Engineer: The target is the ribonuclease VapC, with the sequence: MSRIFWDTNLFIYLIEEYGELSERVVALRRRMLSRNDQLYTSALTLGEVLVKPTELGREALRREYEAAISAGAIVIPFDVDAARIYAGIRRNREIRPPDAIQLACAVRARVDLFITNDDRLSEKTIPGIQFVTSLGKSFL
The starting nanobody, numbered sequentially like the target, is: QVQLQESGGGLVQAGGSLRLSCAASGSDGIFPYMTWYRQAPGKQREWVATMALDGTTKYASSVEGRFTLSRDNAKNTVYLQMNSLKPEDTAVYYCNLFVFPGDYWGQGTQVTVSS

Backbone model:
Amino acid sequence: MSRIFWDTNLFIYLIEEYGELSERVVALRRRMLSRNDQLYTSALTLGEVLVKPTELGREALRREYEAAISAGAIVIPFDVDAARIYAGIRRNREIRPPDAIQLACAVRARVDLFITNDDRLSEKTIPGIQFVTSLGKSFL
Amino acid sequence: QVQLQESGGGLVQAGGSLRLSCAASGSDGIFPYMTWYRQAPGKQREWVATMALDGTTKYASSVEGRFTLSRDNAKNTVYLQMNSLKPEDTAVYYCNLFVFPGDYWGQGTQVTVSS
């Protein structure tokens, strides 16, 4: 049983049909469920996922997205403790602010694995996270 | 927890139509990522069609243009309308309802298409 954090795009691929990327995320989630892994994400991810239905005025869809994520994932707020971790992460200026927020929430939640679709981020070492990996390299 | 009840299978002549239903119970209105699979005797289970949470649909090339997904949120039910059926569509059809907290499968419904 592992504590696994998903970056925003993984939720997008699961919620909206993106072909092969969606198939990979579905397969990943099935493996996590079979191993009783715990799914984590940040409140930033929730906000980012809700942008599209909000822009389109699709209130019912917005509520469905929020309910699905909240039912399946532990949503970590960007609180004061995460902000302190964020400051440490941002010492590496190659890590952009949205990524640093996600990573700070992941460290705050003590996740074992951070999964992203950004290959550049997947090669970085982040104190407090055992592994940061890309969707294409994750074979859980 | 969530339970799926499939229905609508049966025997039909080639060129005919069937509508499969997958009714979910124990779900408080969350409309999940829904997929139909089928398994013919002696073959591997194959993907047929998927509806994502936003309503986007995709179909296997072997059924595109003939099969249509739809849903009724009030009844918590998804449908697979199967038109222009061929003998090679003969299989047990399985509904898979994927939600973030779980991955649920129906028991299957038999579709037999006679020539």

Analyst: Every structure and binding outcome here is computed rather than measured.

Engineer: Describe the change in predicted affinity from the binder mutations L53F, F98Y and F100L.

Analyst: Predicted affinity falls, and the variant has no reliable placement. In the starting design, Leu53 in CDR2 lies against target Ile15, Glu64 and Tyr65, while Phe98 and Phe100 in CDR3 share a largely hydrophobic patch around target Leu14. Reshaping all three may spoil the fit, but none can be singled out.

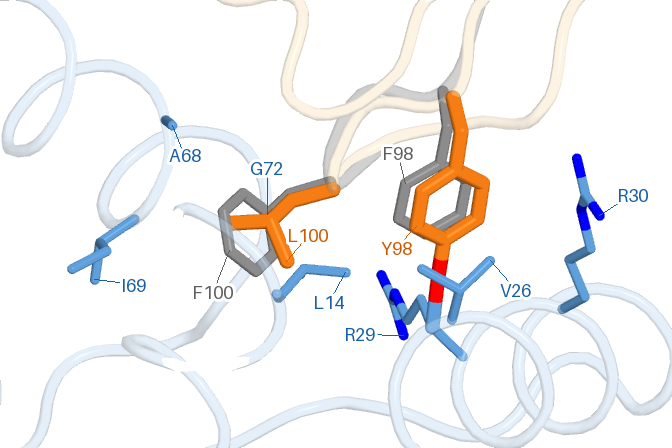
F100L and F98Y near target Leu14, Arg29 and Ile69, with old side chains gray, new ones orange and target residues blue. Only one of the repeated predictions is pictured each time, with dashes for its possible hydrogen bonds; the description keeps to bonds found in a majority of the models.

Engineer: Estimate whether F100I improves, impairs or maintains binding.

Analyst: It likely maintains binding. Ile100 loses the ring's contact with target Ile15 but still reaches Phe11, Leu14, Ala68, Ile69 and Gly72, and keeps the backbone hydrogen bond to Arg29. This pocket apparently doesn't require an aromatic side chain. The starting design stays.

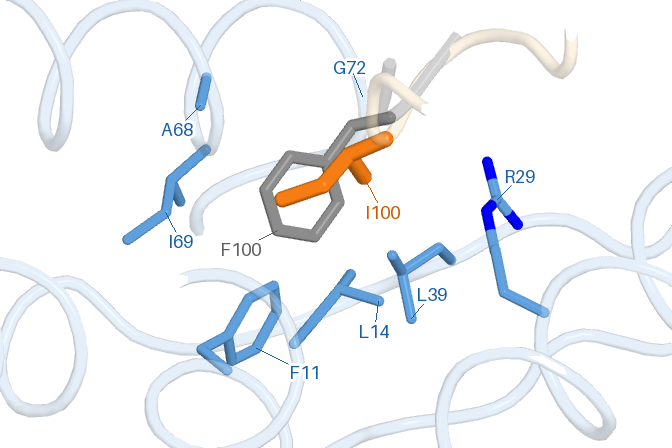
F100I among target Phe11, Leu14 and Ile69.

Engineer: Should I expect I30L, A52V and D103R to boost binding?

Analyst: No, expect a decline, with no dependable model of the complex. Ile30 in CDR1 originally touches target Ala67, and Ala52 in CDR2 touches target Glu16. Asp103 in CDR3 forms a salt bridge with target Arg30, so arginine there could turn attraction into repulsion, though that mutation isn't isolated.

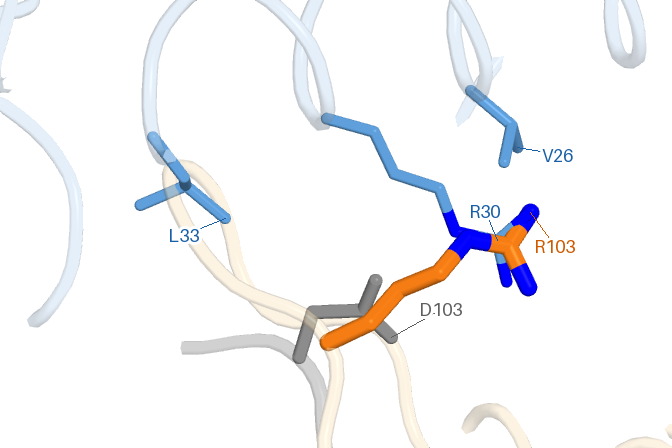
D103R laid onto the earlier design's pose, near target Val26, Arg30 and Leu33.

Engineer: State how A52V alone alters the interaction.

Analyst: The predicted interaction is enhanced, making this the best design so far. Valine's extra methyl groups reach target Ile15 as well as Glu16, which may seat CDR2 more snugly. Binder Asp54 gains a backbone hydrogen bond to target Ile15, Lys58 a salt bridge to target Glu17, and framework Asn73 a hydrogen bond to target Glu64. Binder Tyr33 gives up its bond to Glu17.

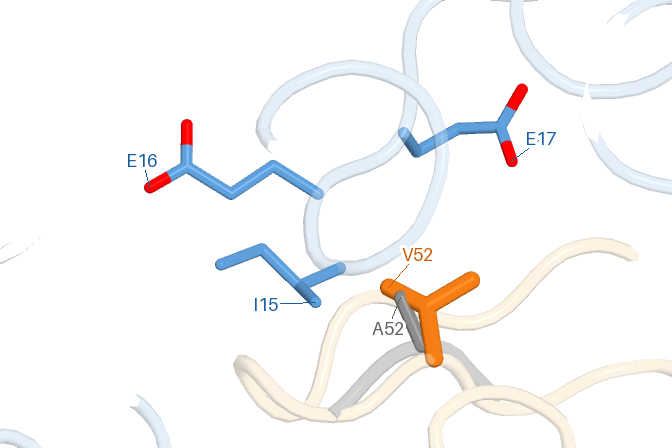
A52V beside target Ile15, Glu16 and Glu17.

Engineer: What happens if we add K58S, V99E and F100N?

Analyst: Predicted binding gets much weaker, and the pose becomes uncertain. Serine cannot keep Lys58's salt bridge to target Glu17, and glutamate puts a charge where Val99 grazes target Leu33. Asparagine brings a polar amide to Phe100's greasy pocket, plausibly a major cost.

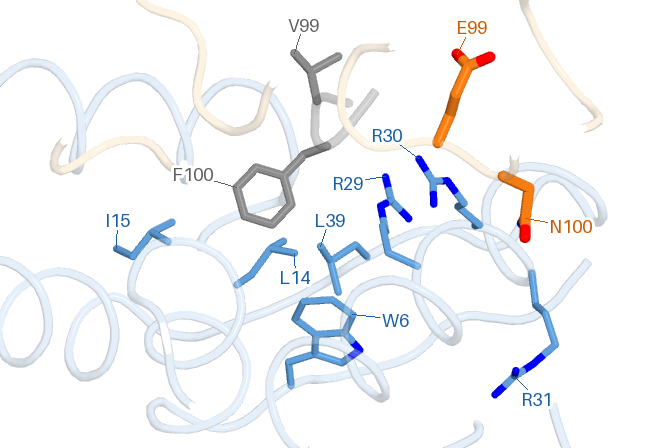
F100N and V99E laid onto the earlier design's pose, near target Trp6, Leu14 and Arg29.

Engineer: How do Y33E, L53A and P101N change affinity?

Analyst: They probably lower it sharply, and no trustworthy pose emerges. Tyr33 in CDR1 covers target Leu14 and Val26, poor partners for a carboxylate, and alanine removes most of Leu53's bulk beside target Ile15 and Tyr65. Pro101 in CDR3 only skims the target. Lost hydrophobic contact is a reasonable guess.

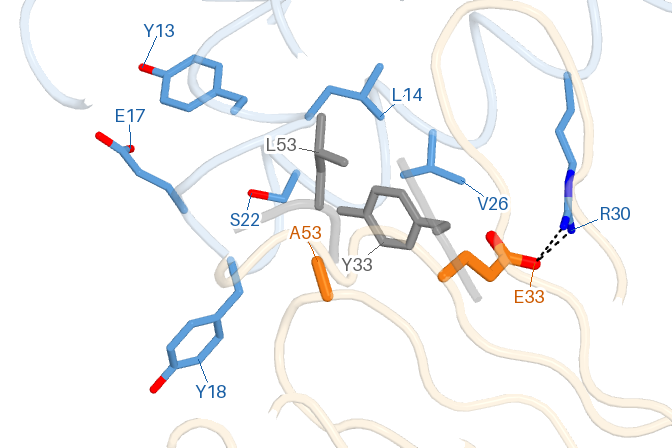
Y33E and L53A, with target Leu14, Glu17 and Val26.

Engineer: Describe the change in predicted affinity from Y33L, L53S and K58F.

Analyst: Predicted affinity falls steeply, again without a settled pose. Leucine keeps binder position 33 hydrophobic, but serine offers little to target Ile15 and Tyr65, and phenylalanine cannot pair with target Glu17 as Lys58 does. Their separate costs are unknown.

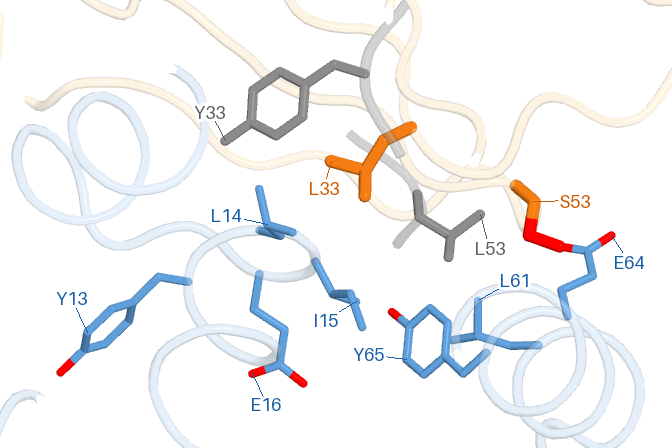
Y33L and L53S, with target Leu14, Ile15 and Tyr65.

Engineer: Estimate what T56N, P101R and G102M do to binding.

Analyst: They likely impair it severely, leaving the binder's placement unresolved. Thr56 in CDR2 rests against target Glu17, while Pro101 and Gly102 only brush target Leu33 and its surroundings. Such light contacts don't explain the drop; replacing proline and glycine might alter the shape of CDR3.

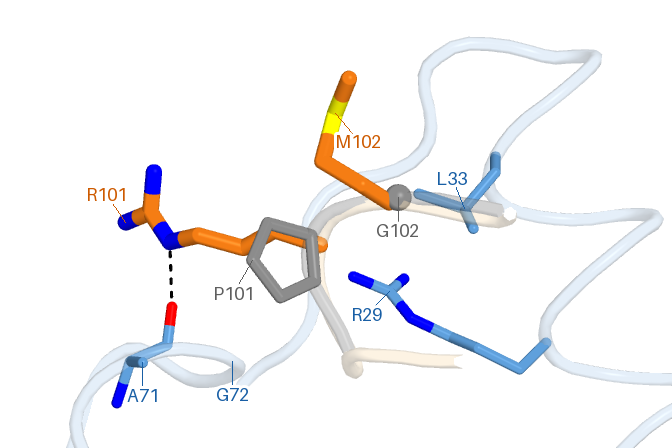
P101R and G102M near target Arg29, Leu33 and Ala71.

Engineer: Should I expect D54S, V99S and F100L to boost binding?

Analyst: Yes, a large boost is likely, and this becomes the best design so far. Ser54 keeps the backbone bond to target Ile15 while removing a negative charge next to target Glu16. Leu100 trades target Ile15 and Ala68 for Trp6, Arg29 and Ile69, and Ser99, like valine, just grazes target Leu33. Less repulsion and a better pocket fit could both contribute. F100L also appears in the first variant, which fares worse, so context seems to matter.

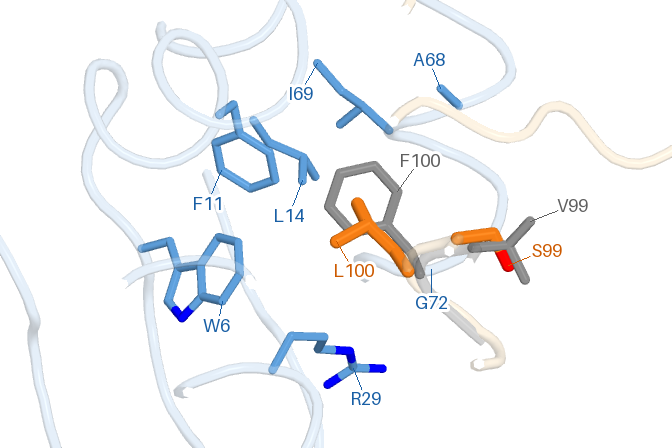
F100L and V99S, with target Trp6, Phe11, Leu14 and Arg29.

Engineer: State how P32V alters the interaction.

Analyst: It leaves the predicted interaction essentially unaltered and isn't kept. Valine meets target Leu14 from CDR1 just as proline does. Binder Ile30 regains target Ala67 while Leu100 slips away from target Leu39 and Ile69, changes that may offset each other.

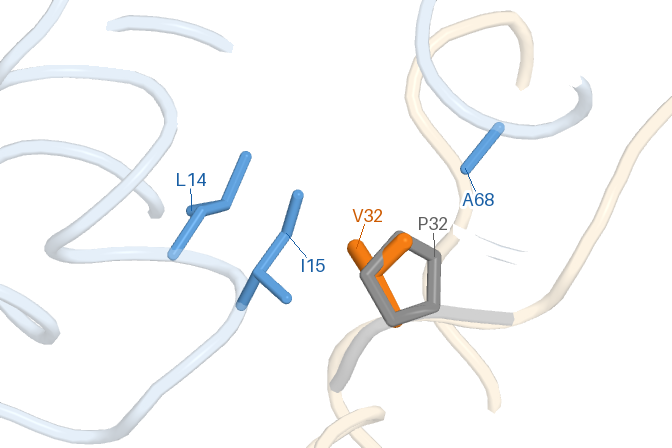
P32V beside target Leu14, Ile15 and Ala68.

Engineer: What happens if we go with T56S?

Analyst: Predicted binding is roughly unchanged, so Thr56 stays. Serine makes only glancing contact with target Glu17, suggesting that threonine's methyl group contributes little.

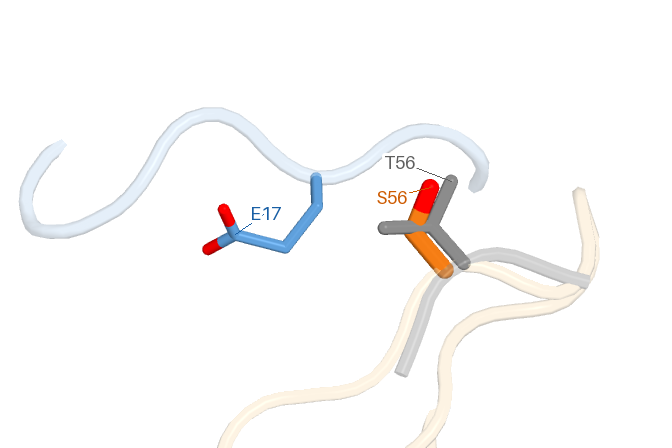
T56S beside target Glu17.

Engineer: How do P32W, K58N and L100S change affinity?

Analyst: They probably lower it a great deal. Trp32 extends beyond target Leu14 to Trp6, Phe11 and Ala68, but Ser100 abandons most of the pocket, keeping only target Gly72 and the backbone bond to Arg29. Asn58 hardly reaches target Glu17, and binder Leu53 loses its backbone bond to target Ile15. Tryptophan's added contact apparently cannot cover these losses.

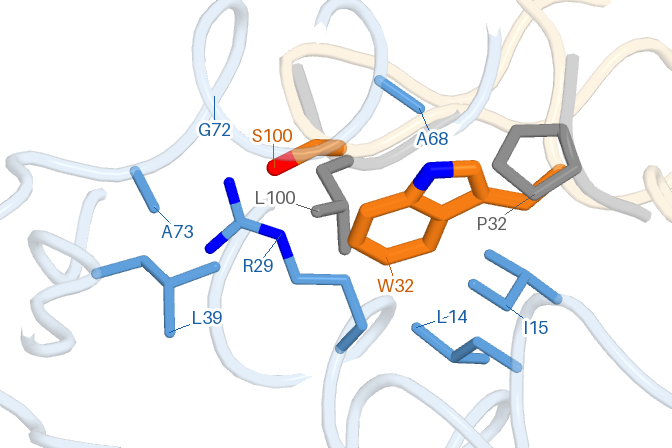
L100S and P32W, with target Leu14, Arg29, Leu39 and Ala68.

Engineer: Describe the change in predicted affinity from P32M, Y33L and P101Q.

Analyst: Predicted affinity rises, and this is now the best design so far. Flexible Met32 adds target Ile15 and Ala68 to Leu14. Binder Leu33 keeps target Leu14 and Val26 and exchanges Ser22 for Tyr18, whose ring also meets binder Trp47, Thr50 and Val52. Gln101 touches target Ala71 as proline does. The broader hydrophobic contact may outweigh Thr56 and Lys58 leaving target Glu17, though the credit belongs to the group.

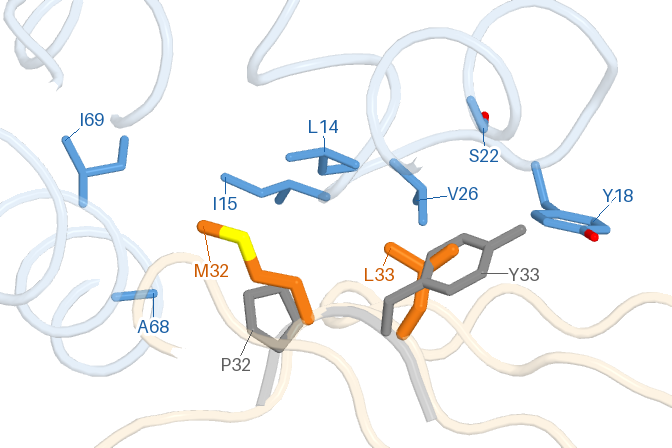
Y33L and P32M near target Leu14, Ile15, Tyr18 and Val26.

Engineer: Estimate the effect of T50V, S54W and T56H on binding.

Analyst: They likely impair it. Val50 still meets target Tyr18, and His56 retains the hydrogen bond to target Glu16's backbone. Trp54 reaches farther, to target Lys52, Pro53, Leu56 and Leu61, but forfeits serine's side-chain bond to the backbone of target Ile15. Binder Leu33 also loses target Val26. The extra bulk may disturb the existing fit.

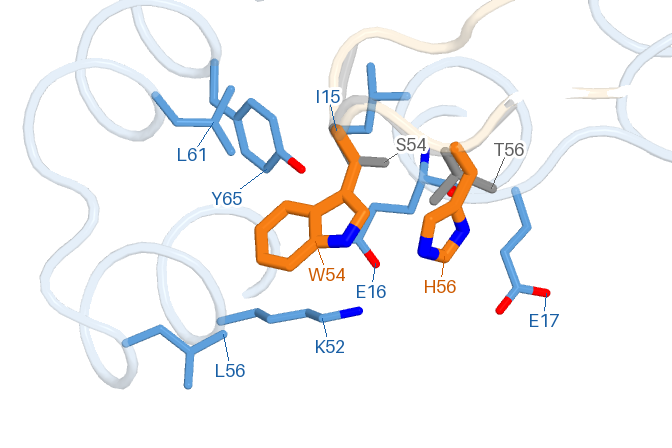
S54W and T56H near target Ile15, Glu16, Lys52 and Leu61.

Engineer: Should I expect L33S, L53P and L100F to boost binding?

Analyst: No, expect a steep decline. Ser33 makes no lasting contact where leucine meets target Leu14, Tyr18 and Val26. Pro53 has no backbone NH and loses the hydrogen bond to target Ile15, along with most of leucine's contact. Phe100 still fills its pocket, as in earlier designs, so the other two mutations are likelier causes.

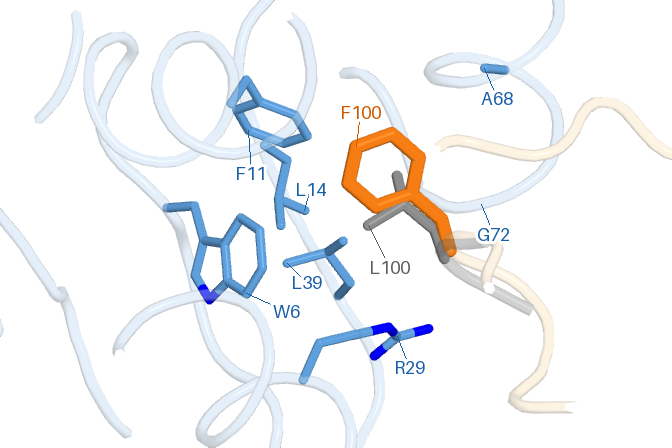
L100F among target Trp6, Phe11, Leu14 and Leu39.

Engineer: State how L33Y, S54G and N96Y alter the interaction.

Analyst: The predicted interaction is diminished. Tyr33 keeps target Tyr18 and Val26 but loses Leu14, and Tyr96 in CDR3 only skims target Val26 and Arg30. Gly54 gives up serine's side-chain bond to target Ile15 and its contact with Glu16, and binder Leu53's backbone bond to Ile15 also disappears. A looser CDR2 may be part of the reason.

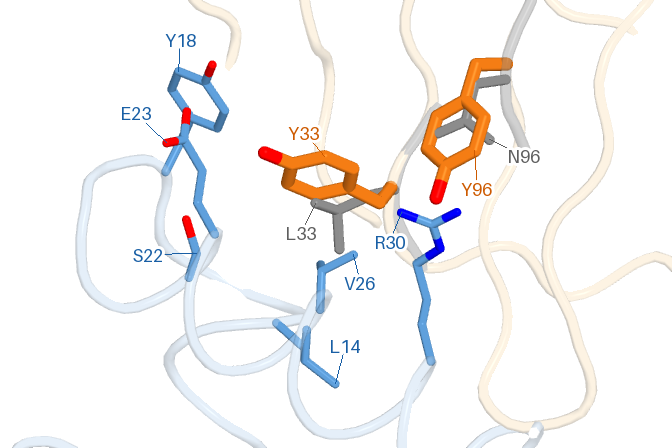
L33Y and N96Y near target Leu14, Tyr18, Val26 and Arg30.

Engineer: Which design comes out best overall?

Analyst: The one carrying P32M, Y33L, A52V, D54S, V99S, F100L and P101Q. It has a confidently modelled interface and is predicted to bind far better than the start. Its sequence is: QVQLQESGGGLVQAGGSLRLSCAASGSDGIFMLMTWYRQAPGKQREWVATMVLSGTTKYASSVEGRFTLSRDNAKNTVYLQMNSLKPEDTAVYYCNLFSLQGDYWGQGTQVTVSS

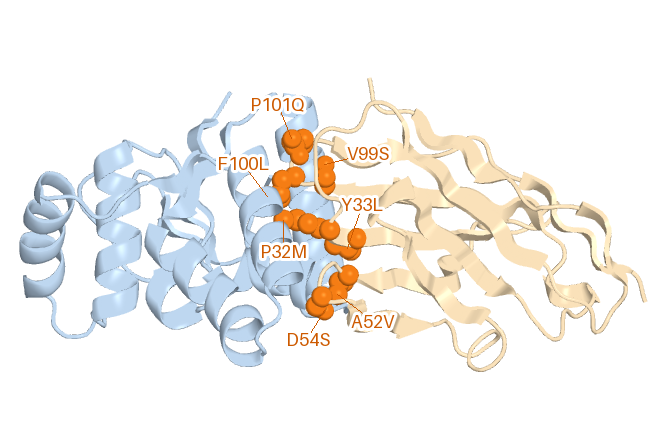
The final complex, with the target pale blue, the binder pale orange and side chains that differ from the start as orange spheres.

Engineer: What does this target want from a binder?

Analyst: The predictions favor hydrophobic side chains held in place by backbone hydrogen bonds. Binder position 100 suits leucine, isoleucine or phenylalanine in the pocket around target Phe11 and Gly72, with its backbone bonded to Arg29. Met32, Leu33 and Phe98 cover target Leu14 and its neighbors, and binder Leu33, Trp47, Thr50 and Val52 gather around target Tyr18.

In CDR2, the favored arrangement is Val52 and Leu53 against target Ile15, with small, neutral Ser54 bonding to its backbone. Salt bridges from binder Arg71 to target Glu64 and binder Asp103 to target Arg30 persist from the starting design.

The predictions argue against small polar residues at binder positions 33 and 100, replacing Leu53, putting like charges beside target Glu16 or Arg30, and adding bulk at the expense of hydrogen bonds. Those cautions come from mutations made in groups, so they remain inferences.